# Substitutions in a minibinder against a Raineyella antarctica RelA/SpoT domain protein

The target is a RelA/SpoT domain-containing protein from Raineyella antarctica, possibly a single domain of it.

Target sequence: MVTANVALRQMCRRLGLNAKVTQRLKRMETIRDKLLREPGLNLDRMQDFGGCRVIVPTIEDAYRLRDRILRRHPDARVKDYVAEPRGSGYRAIHVIAEYGLPKKPIEIQIRTPEMHEWADMVERVSGMLGINYKQEGHAEFQLWAKVLSRILELQAAGRPVPEALRENYAAVTQRLFRDLEGR

The site is almost entirely helical. It offers a nonpolar surface that includes M121, V125, M128, L129, F141, W144, L148, I151, Y169 and F177, along with charged residues such as E117, R166 and E181.

Starting binder, 66 residues: MKSKKEKALAEFMILYSAVRFRPFPFKNKEELERQLDKIENKAKKLGLDLSIFKKIKKEIKRAFLR

This is the structural model for those sequences.
């Protein structure tokens, strides 16, 4: 963690990137809950112990950083949620590489500022609403967040936002506030 | 179980995001201000100090002056 954080900060400086690097630590309570719910889970092979988040100005910068990490760590795994966003609308580049002594897998989340703002909002709101994938009472928020992510994706690519999509965004926003109000 | 305070905060964060990002998903300034007033009144009755409301009102004013 500290080793990965230091290495990433040095790498960003070398690349001339205006980046913000933060550590992400798993809480012991989360790990304990997983072990209780998944008998036979091998702790030695879990990759949940920690990670880092790097906020870089642009998508191009995110790919530059990914490539530099891959040169230093040729066996790193990459998940490109910019090219293929998650169903929720989540966009980022994830690189899983080994750091420290002894070496441990660290998940590096590379985001632009707007990707991070979206993800942080979705995480916080989901917690506040108690969103459970089996509960249908908050489907309007999930749809709203996905529509917003699609708009942000187009804008980051320099593409126009179609009028139909803007109208849909307004409609889902109105429905979302009615849903929250009618509880 | 989520409290009334948590629900009000969620509504606030959703409204903030709707103002923060473009395009604007409200037909006019009056609709947005009405939603903000509803949420602000709910927060006051629940004893929440959301000083960021002043910042949002400022951002709304700027958005419609351009």
């Amino acid at each position: 963690m500290v080793t990965a954080n230091v290495a990433l900060r040095q790498m960003c400086r070398r690349l001339g990137l205006n980046a913000k690097v933060t550590q992400r630590l798993k809480r012991m309570e989360t790990i304990r809950d997983k072990l209780l719910r998944e008998p036979g889970l091998n702790l030695d092979r879990m990759q949940d112990f920690g990670g880092c988040r790097v906020i870089v100005p642009t998508i191009e910068d995110a790919y530059r950083l990914r490539d530099r990490i891959l040169r230093r760590h040729p066996d790193a795994r990459v998940k490109d949620y910019v090219a293929e966003p998650r169903g929720s609308g989540y966009r980022a580049i994830h690189v899983i590489a080994e750091y420290g002594l002894p070496k441990k897998p660290i998940e590096i989340q590379i985001r632009t500022p707007e990707m991070h703002e979206w993800a942080d909002m979705v995480e916080r709101v989901s917690g506040m609403l108690g969103i459970n994938y089996k509960q249908e009472g908050h489907a309007e928020f999930q749809l709203w967040a996905k529509v917003l992510s699609r708009i942000l994706e187009l804008q980051a690519a320099g593409r126009p936002v179609p009028e139909a999509l803007r109208e849909n965004y307004a409609a889902v926003t109105q429905r979302l506030f009615r849903d929250l109000e009618g509880r | 179980m989520k409290s009334k305070k948590e629900k009000a905060l969620a509504e606030f964060m959703i409204l903030y995001s709707a103002v923060r990002f473009r395009p604007f998903p409200f037909k006019n300034k009056e609709e947005l201000e009405r939603q903000l007033d509803k949420i602000e009144n709910k927060a006051k009755k629940l004893g929440l100090d959301l000083s960021i409301f002043k910042k949002i009102k400022k951002e709304i004013k700027r958005a419609f002056l351009r």

Helix 1 of the binder makes much of the contact, the following loop reaches the target's I151 and Y169, and helix 2 meets its F177 and E181. All structures and outcomes here are computed, not measured. Each variant is compared with the parent sequence, the best design up to that point.

## R20→V

R20→V is predicted to destabilize the complex greatly. In helix 1, R20 forms a salt bridge with the target's E117, whereas the short, uncharged valine finds no steady partner. The binder's M13 also loses the target's R124 and V125, suggesting that the charge pair helps seat the helix.

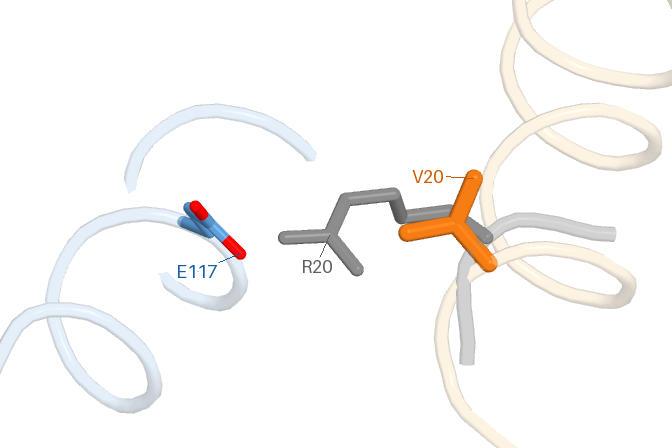
R20→V beside the target's E117, with the old side chain gray, the new one orange and target residues blue. Only one of the repeated predictions is pictured each time, with dashes for its possible hydrogen bonds; a bond that most other predictions lack is treated as absent in the text.

## K38→R

With K38→R, predicted affinity is higher. This helix 2 position keeps its salt bridge to the target's E181, and arginine also packs against that residue. Its longer reach and broad guanidinium group probably suit the carboxylate better. R38 enters the parent sequence.

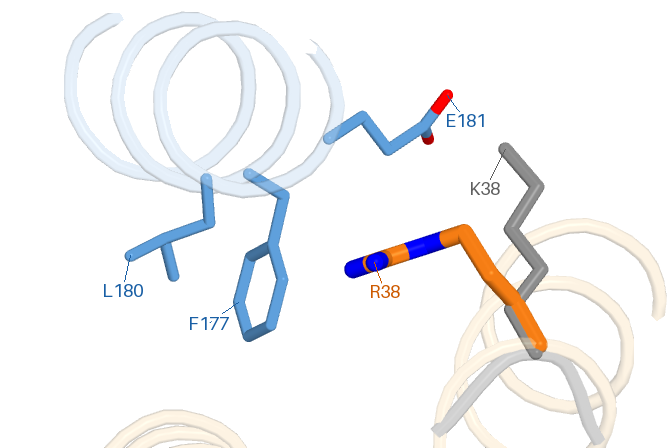
K38→R with the target's F177, L180 and E181.

## I52→D + K55→E

I52→D + K55→E leaves predicted affinity about the same. Both are in helix 3. Aspartate gives up the contact I52 makes with the target's L35, apparently at little cost, and position 55 has no lasting contact with either charge. The parent sequence stays.

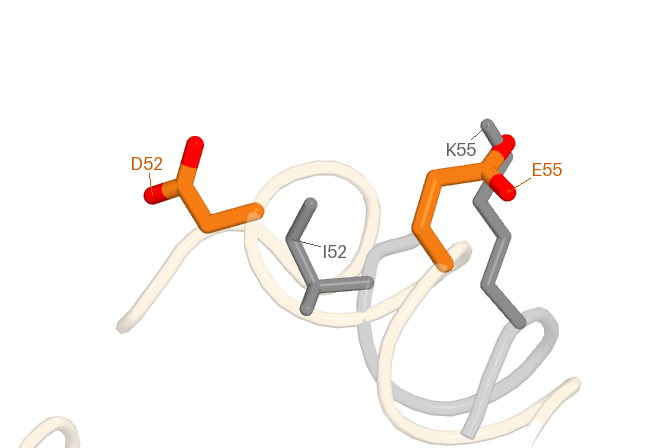
I52→D + K55→E, with no target residue near enough to draw.

## R34→E

R34→E is predicted to make little difference and is not kept. Neither side chain at this helix 2 position engages the target steadily, which may explain why reversing the charge is tolerated.

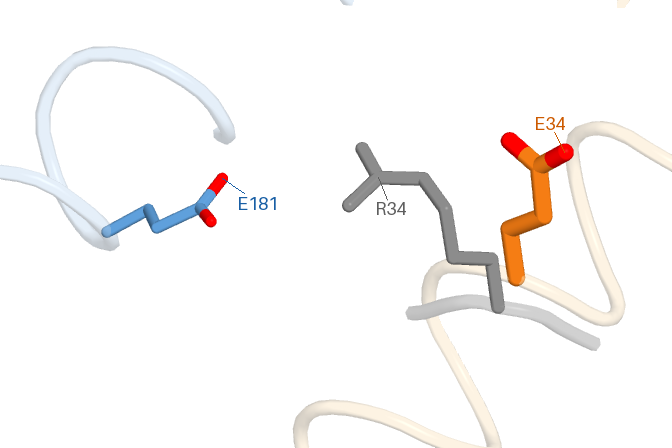
R34→E with the target's E181.

## Q35→Y + D49→E

Predicted binding is essentially unchanged by Q35→Y + D49→E, and neither is retained. In the parent sequence, Q35 of helix 2 rests on the target's F177 and hydrogen-bonds to E181; tyrosine keeps only the F177 contact. Loop position 49 stays out of the interface. The binder's E31 gains a hydrogen bond to the target's Q174 while its F26 leaves F177, so gains and losses may cancel.

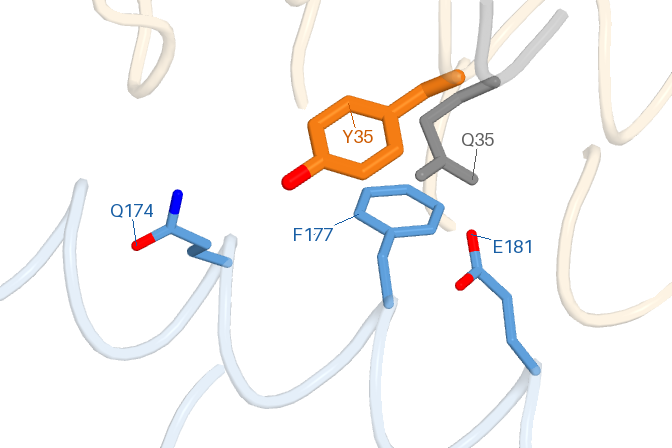
Q35→Y with the target's Q174, F177 and E181.

## A18→M

The A18→M variant is predicted to bind much more weakly. A18, in helix 1, only grazes the target's W144 and Y169. Methionine presses against W144, T173 and F177, but the binder's R20 loses packing on E117 and its F26 loses T173. The larger side chain probably crowds a tight space at its neighbors' expense.

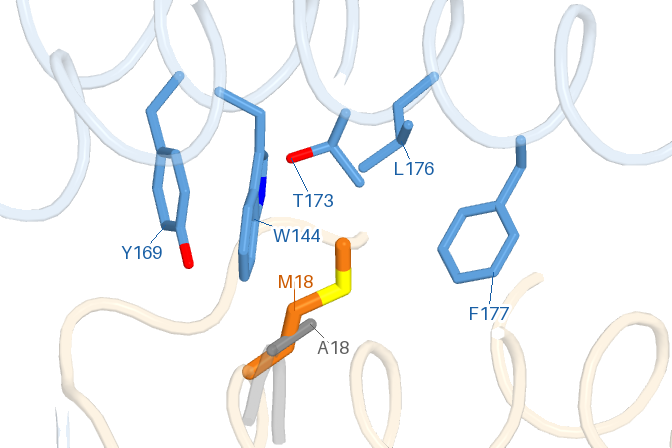
A18→M with the target's W144, Y169, T173, L176 and F177.

## E11→R + R34→E

E11→R + R34→E sharply lowers predicted affinity. In helix 1, E11 lies against the target's L180; arginine keeps that contact and adds packing and a salt bridge with E181. Position 34 still has no partner. Meanwhile the binder's R38 loses packing on E181, and its P23 loses the target's I151. Since R34→E alone is neutral, E11→R is the likely cause, perhaps because the two arginines compete for E181.

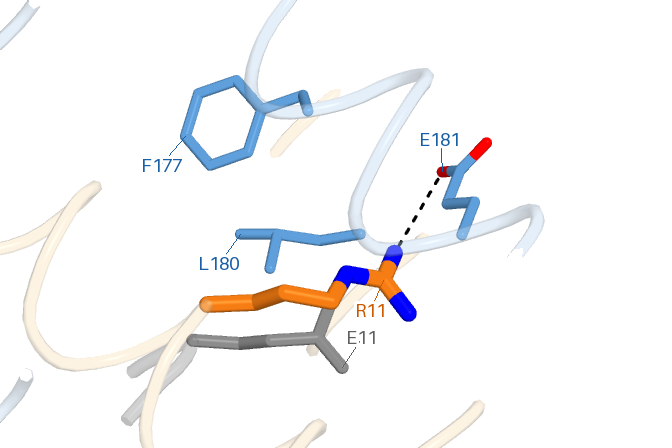
E11→R with the target's F177, L180 and E181.

## A18→G

A18→G is predicted to destabilize the complex severely. Glycine loses the light touch on the target's W144 and Y169, and the binder shifts. New contacts appear, but its M13 leaves the target's R124 and V125 and its I14 leaves F141. Taken with the methionine result, this suggests that alanine fills a small space well, while also supporting the helix better than glycine.

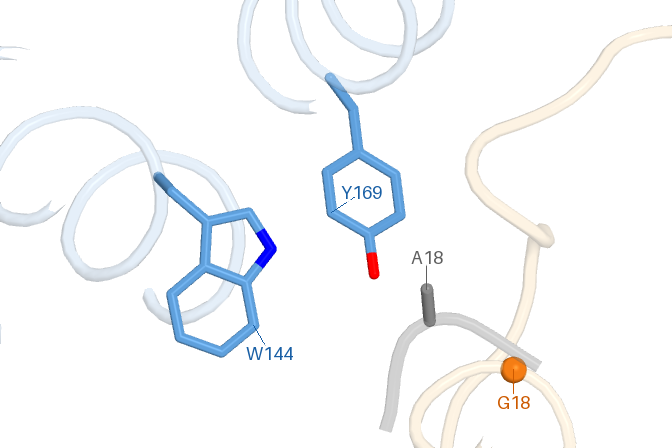
A18→G with the target's W144 and Y169.

## A10→V + S17→R

Predicted affinity is far lower with A10→V + S17→R, both in helix 1. Valine meets the target's M128 and L129 just as alanine does. Arginine keeps serine's contact with the target's M121 and adds a salt bridge to E117, while the binder's R20 loses packing on E117 and its K2 loses G130. Crowding by valine or competition between arginines could be responsible; neither substitution is tested alone.

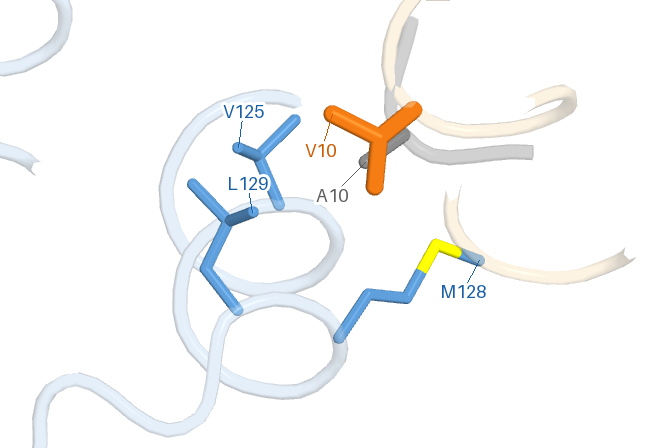
A10→V with the target's V125, M128 and L129.

## P23→V

P23→V has little effect on predicted affinity and is not adopted. The loop proline contacts the target's I151 and R166, and valine contacts I151 and Y169. Elsewhere, the binder's F21 gains the target's W118, while its I14 loses F141 and L176. Another compact nonpolar residue seems to serve about equally well here.

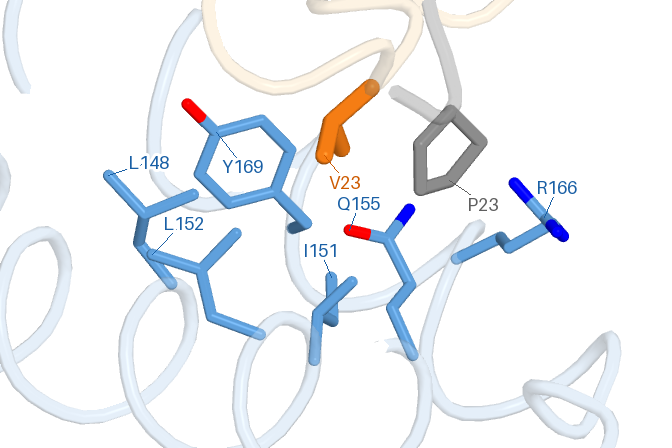
P23→V with the target's L148, I151, L152, Q155, R166 and Y169.

## K2→R + L9→Q

The K2→R + L9→Q variant is predicted to bind about as tightly as the parent sequence, which stays. Near the binder's N-terminus, K2 hydrogen-bonds to the backbone of the target's G127 and lies along M128, L129 and G130; arginine holds none of these. In helix 1, glutamine keeps leucine's contact with M128. This edge of the interface appears forgiving.

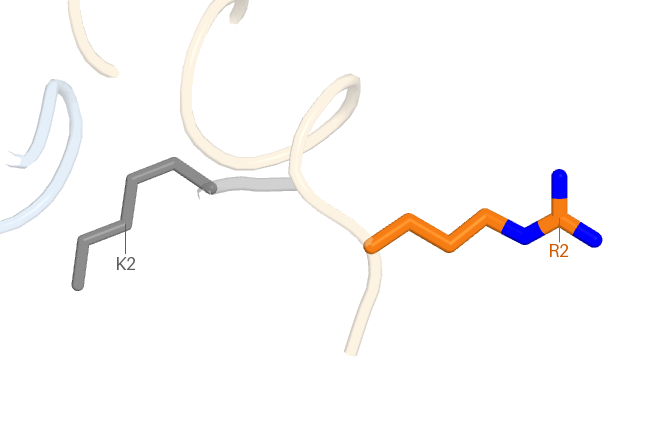
K2→R, with no target residue within drawing distance.

## F26→R

F26→R is predicted to weaken binding. The loop phenylalanine lies on the target's T173 and F177, and arginine makes no steady contact. The binder moves: its K7 gains hydrogen bonds to the target backbone at L180 and R183, but its I14 loses F141 and L176. A flexible, charged side chain seems a poor replacement for a ring on this patch.

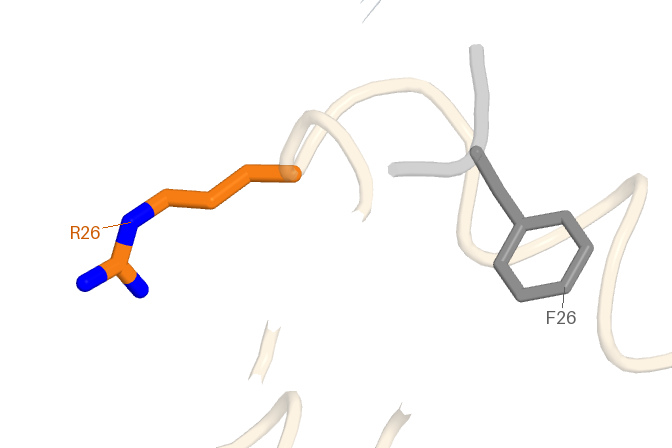
F26→R, with no target residue close enough to show.

## I52→E

Predicted affinity holds level with I52→E, which is not kept. Like aspartate earlier, glutamate drops the helix 3 contact with the target's L35, reinforcing the inference that it contributes little.

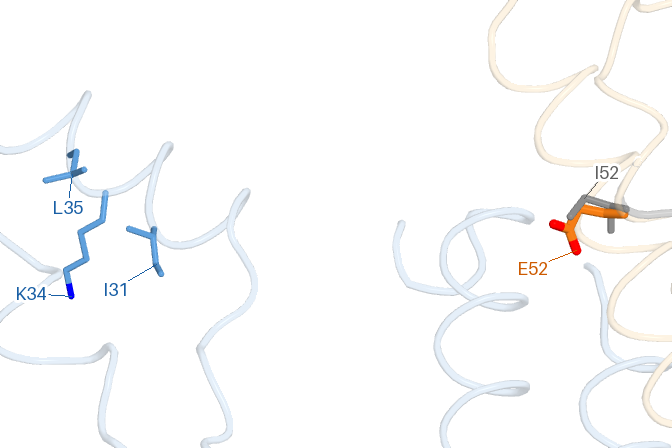
I52→E with the target's I31, K34 and L35.

## R22→Y + R34→Q

R22→Y + R34→Q is predicted to destabilize the complex. In the loop, R22 hydrogen-bonds through its backbone to the target's Q155. Tyrosine instead packs on I151, V161, R166 and Y169, while the binder's P23 loses I151 and R166 and its P25 loses T173. Position 34 remains uninvolved. The ring may displace the neighboring prolines, though the pair does not isolate its effect.

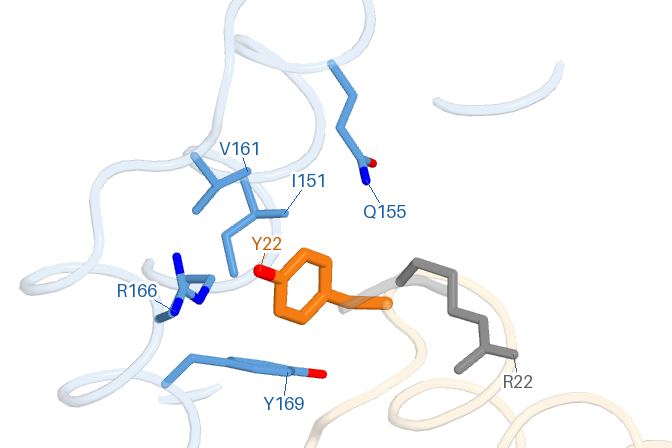
R22→Y with the target's I151, Q155, V161, R166 and Y169.

## K7→R + Q35→I

With K7→R + Q35→I, the binder is predicted to bind more tightly. K7 of helix 1 has no steady contact, and arginine just brushes the target's M128 and L129. Isoleucine at 35 keeps the F177 contact and gives up the hydrogen bond to E181. An aliphatic side chain may suit that ring, although the tyrosine variant shows no gain from an aromatic one. The contacts do not settle which substitution helps, and both join the parent sequence.

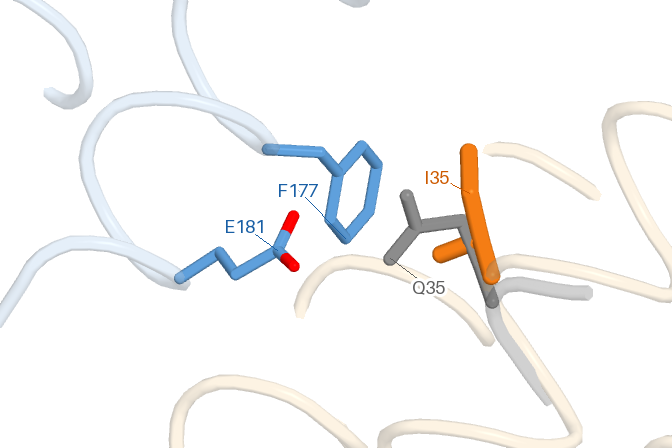
Q35→I with the target's F177 and E181.

## R20→V + P23→V

Predicted affinity is lower with R20→V + P23→V. V20 trades the salt bridge with the target's E117 for a contact with its M28 and a backbone hydrogen bond to its R24. V23 keeps I151 and exchanges R166 for L148 and Y169. The binder shifts, and its I14 loses the target's F141. The earlier single substitutions point to the loss of R20 as the likelier cause.

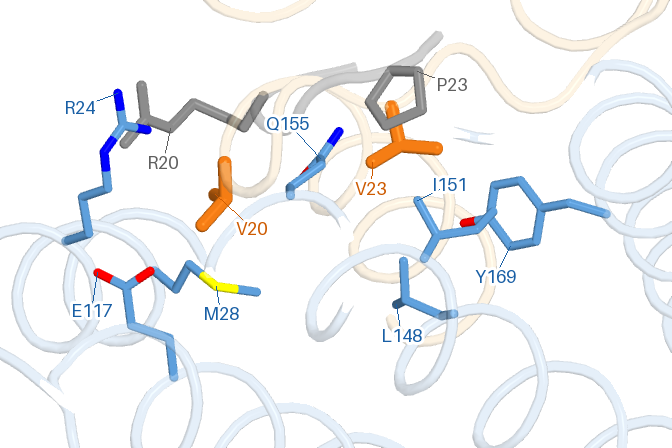
R20→V + P23→V with the target's R24, M28, E117, L148, I151, Q155 and Y169.

## E6→N + R66→Q

E6→N + R66→Q leaves the predicted stability of the complex much as it is, and is not carried forward. Asparagine in helix 1 keeps glutamate's contact with the target's M128, and the binder's C-terminal residue has no steady partner either way. The binder's K2 comes off the target's M128, L129 and G130, again at little apparent cost.

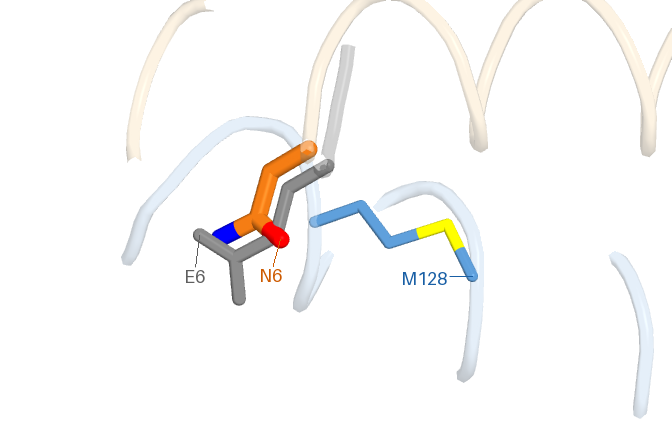
E6→N with the target's M128.

## The final design

The best design carries K7→R + Q35→I + K38→R. It is predicted to bind far more tightly than the starting binder, and its interface is modelled with confidence.

Final sequence: MKSKKERALAEFMILYSAVRFRPFPFKNKEELERILDRIENKAKKLGLDLSIFKKIKKEIKRAFLR

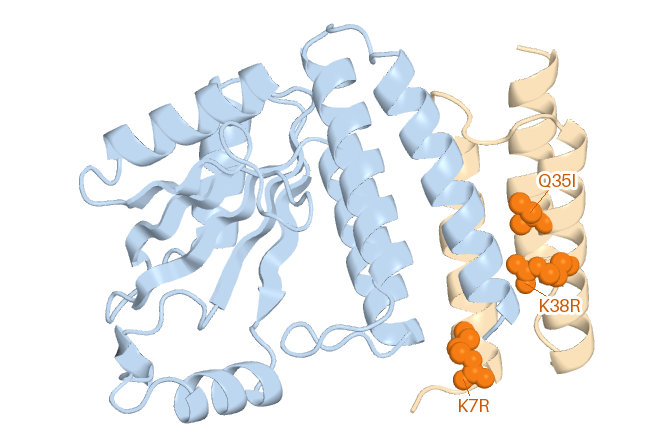
The final complex, with the target pale blue, the binder pale orange and side chains that differ from the start as orange spheres.

## What the target wants

The predictions favor a nonpolar face on helix 1, with the binder's M13 on the target's V125 and M128 and its I14 among F141, W144, L176 and F177. These two are never substituted, but their contacts erode in several variants predicted to bind more weakly. Alanine is preferred at 18, over both methionine and glycine. In the loop, position 23 accepts proline or valine, and 26 favors phenylalanine over arginine. Isoleucine at 35, beside the target's F177, is favored in combination with R7.

The predictions also favor one arginine for each of two target glutamates: R20 for E117 and R38 for E181. Variants that bring a second arginine to either, from position 17 or 11, have much lower predicted affinity. Binder positions 2, 6, 9, 34, 49, 52, 55 and 66 tolerate the changes tried. What to avoid is removing R20 or the ring at 26, and adding bulk that gains contacts while dislodging its neighbors.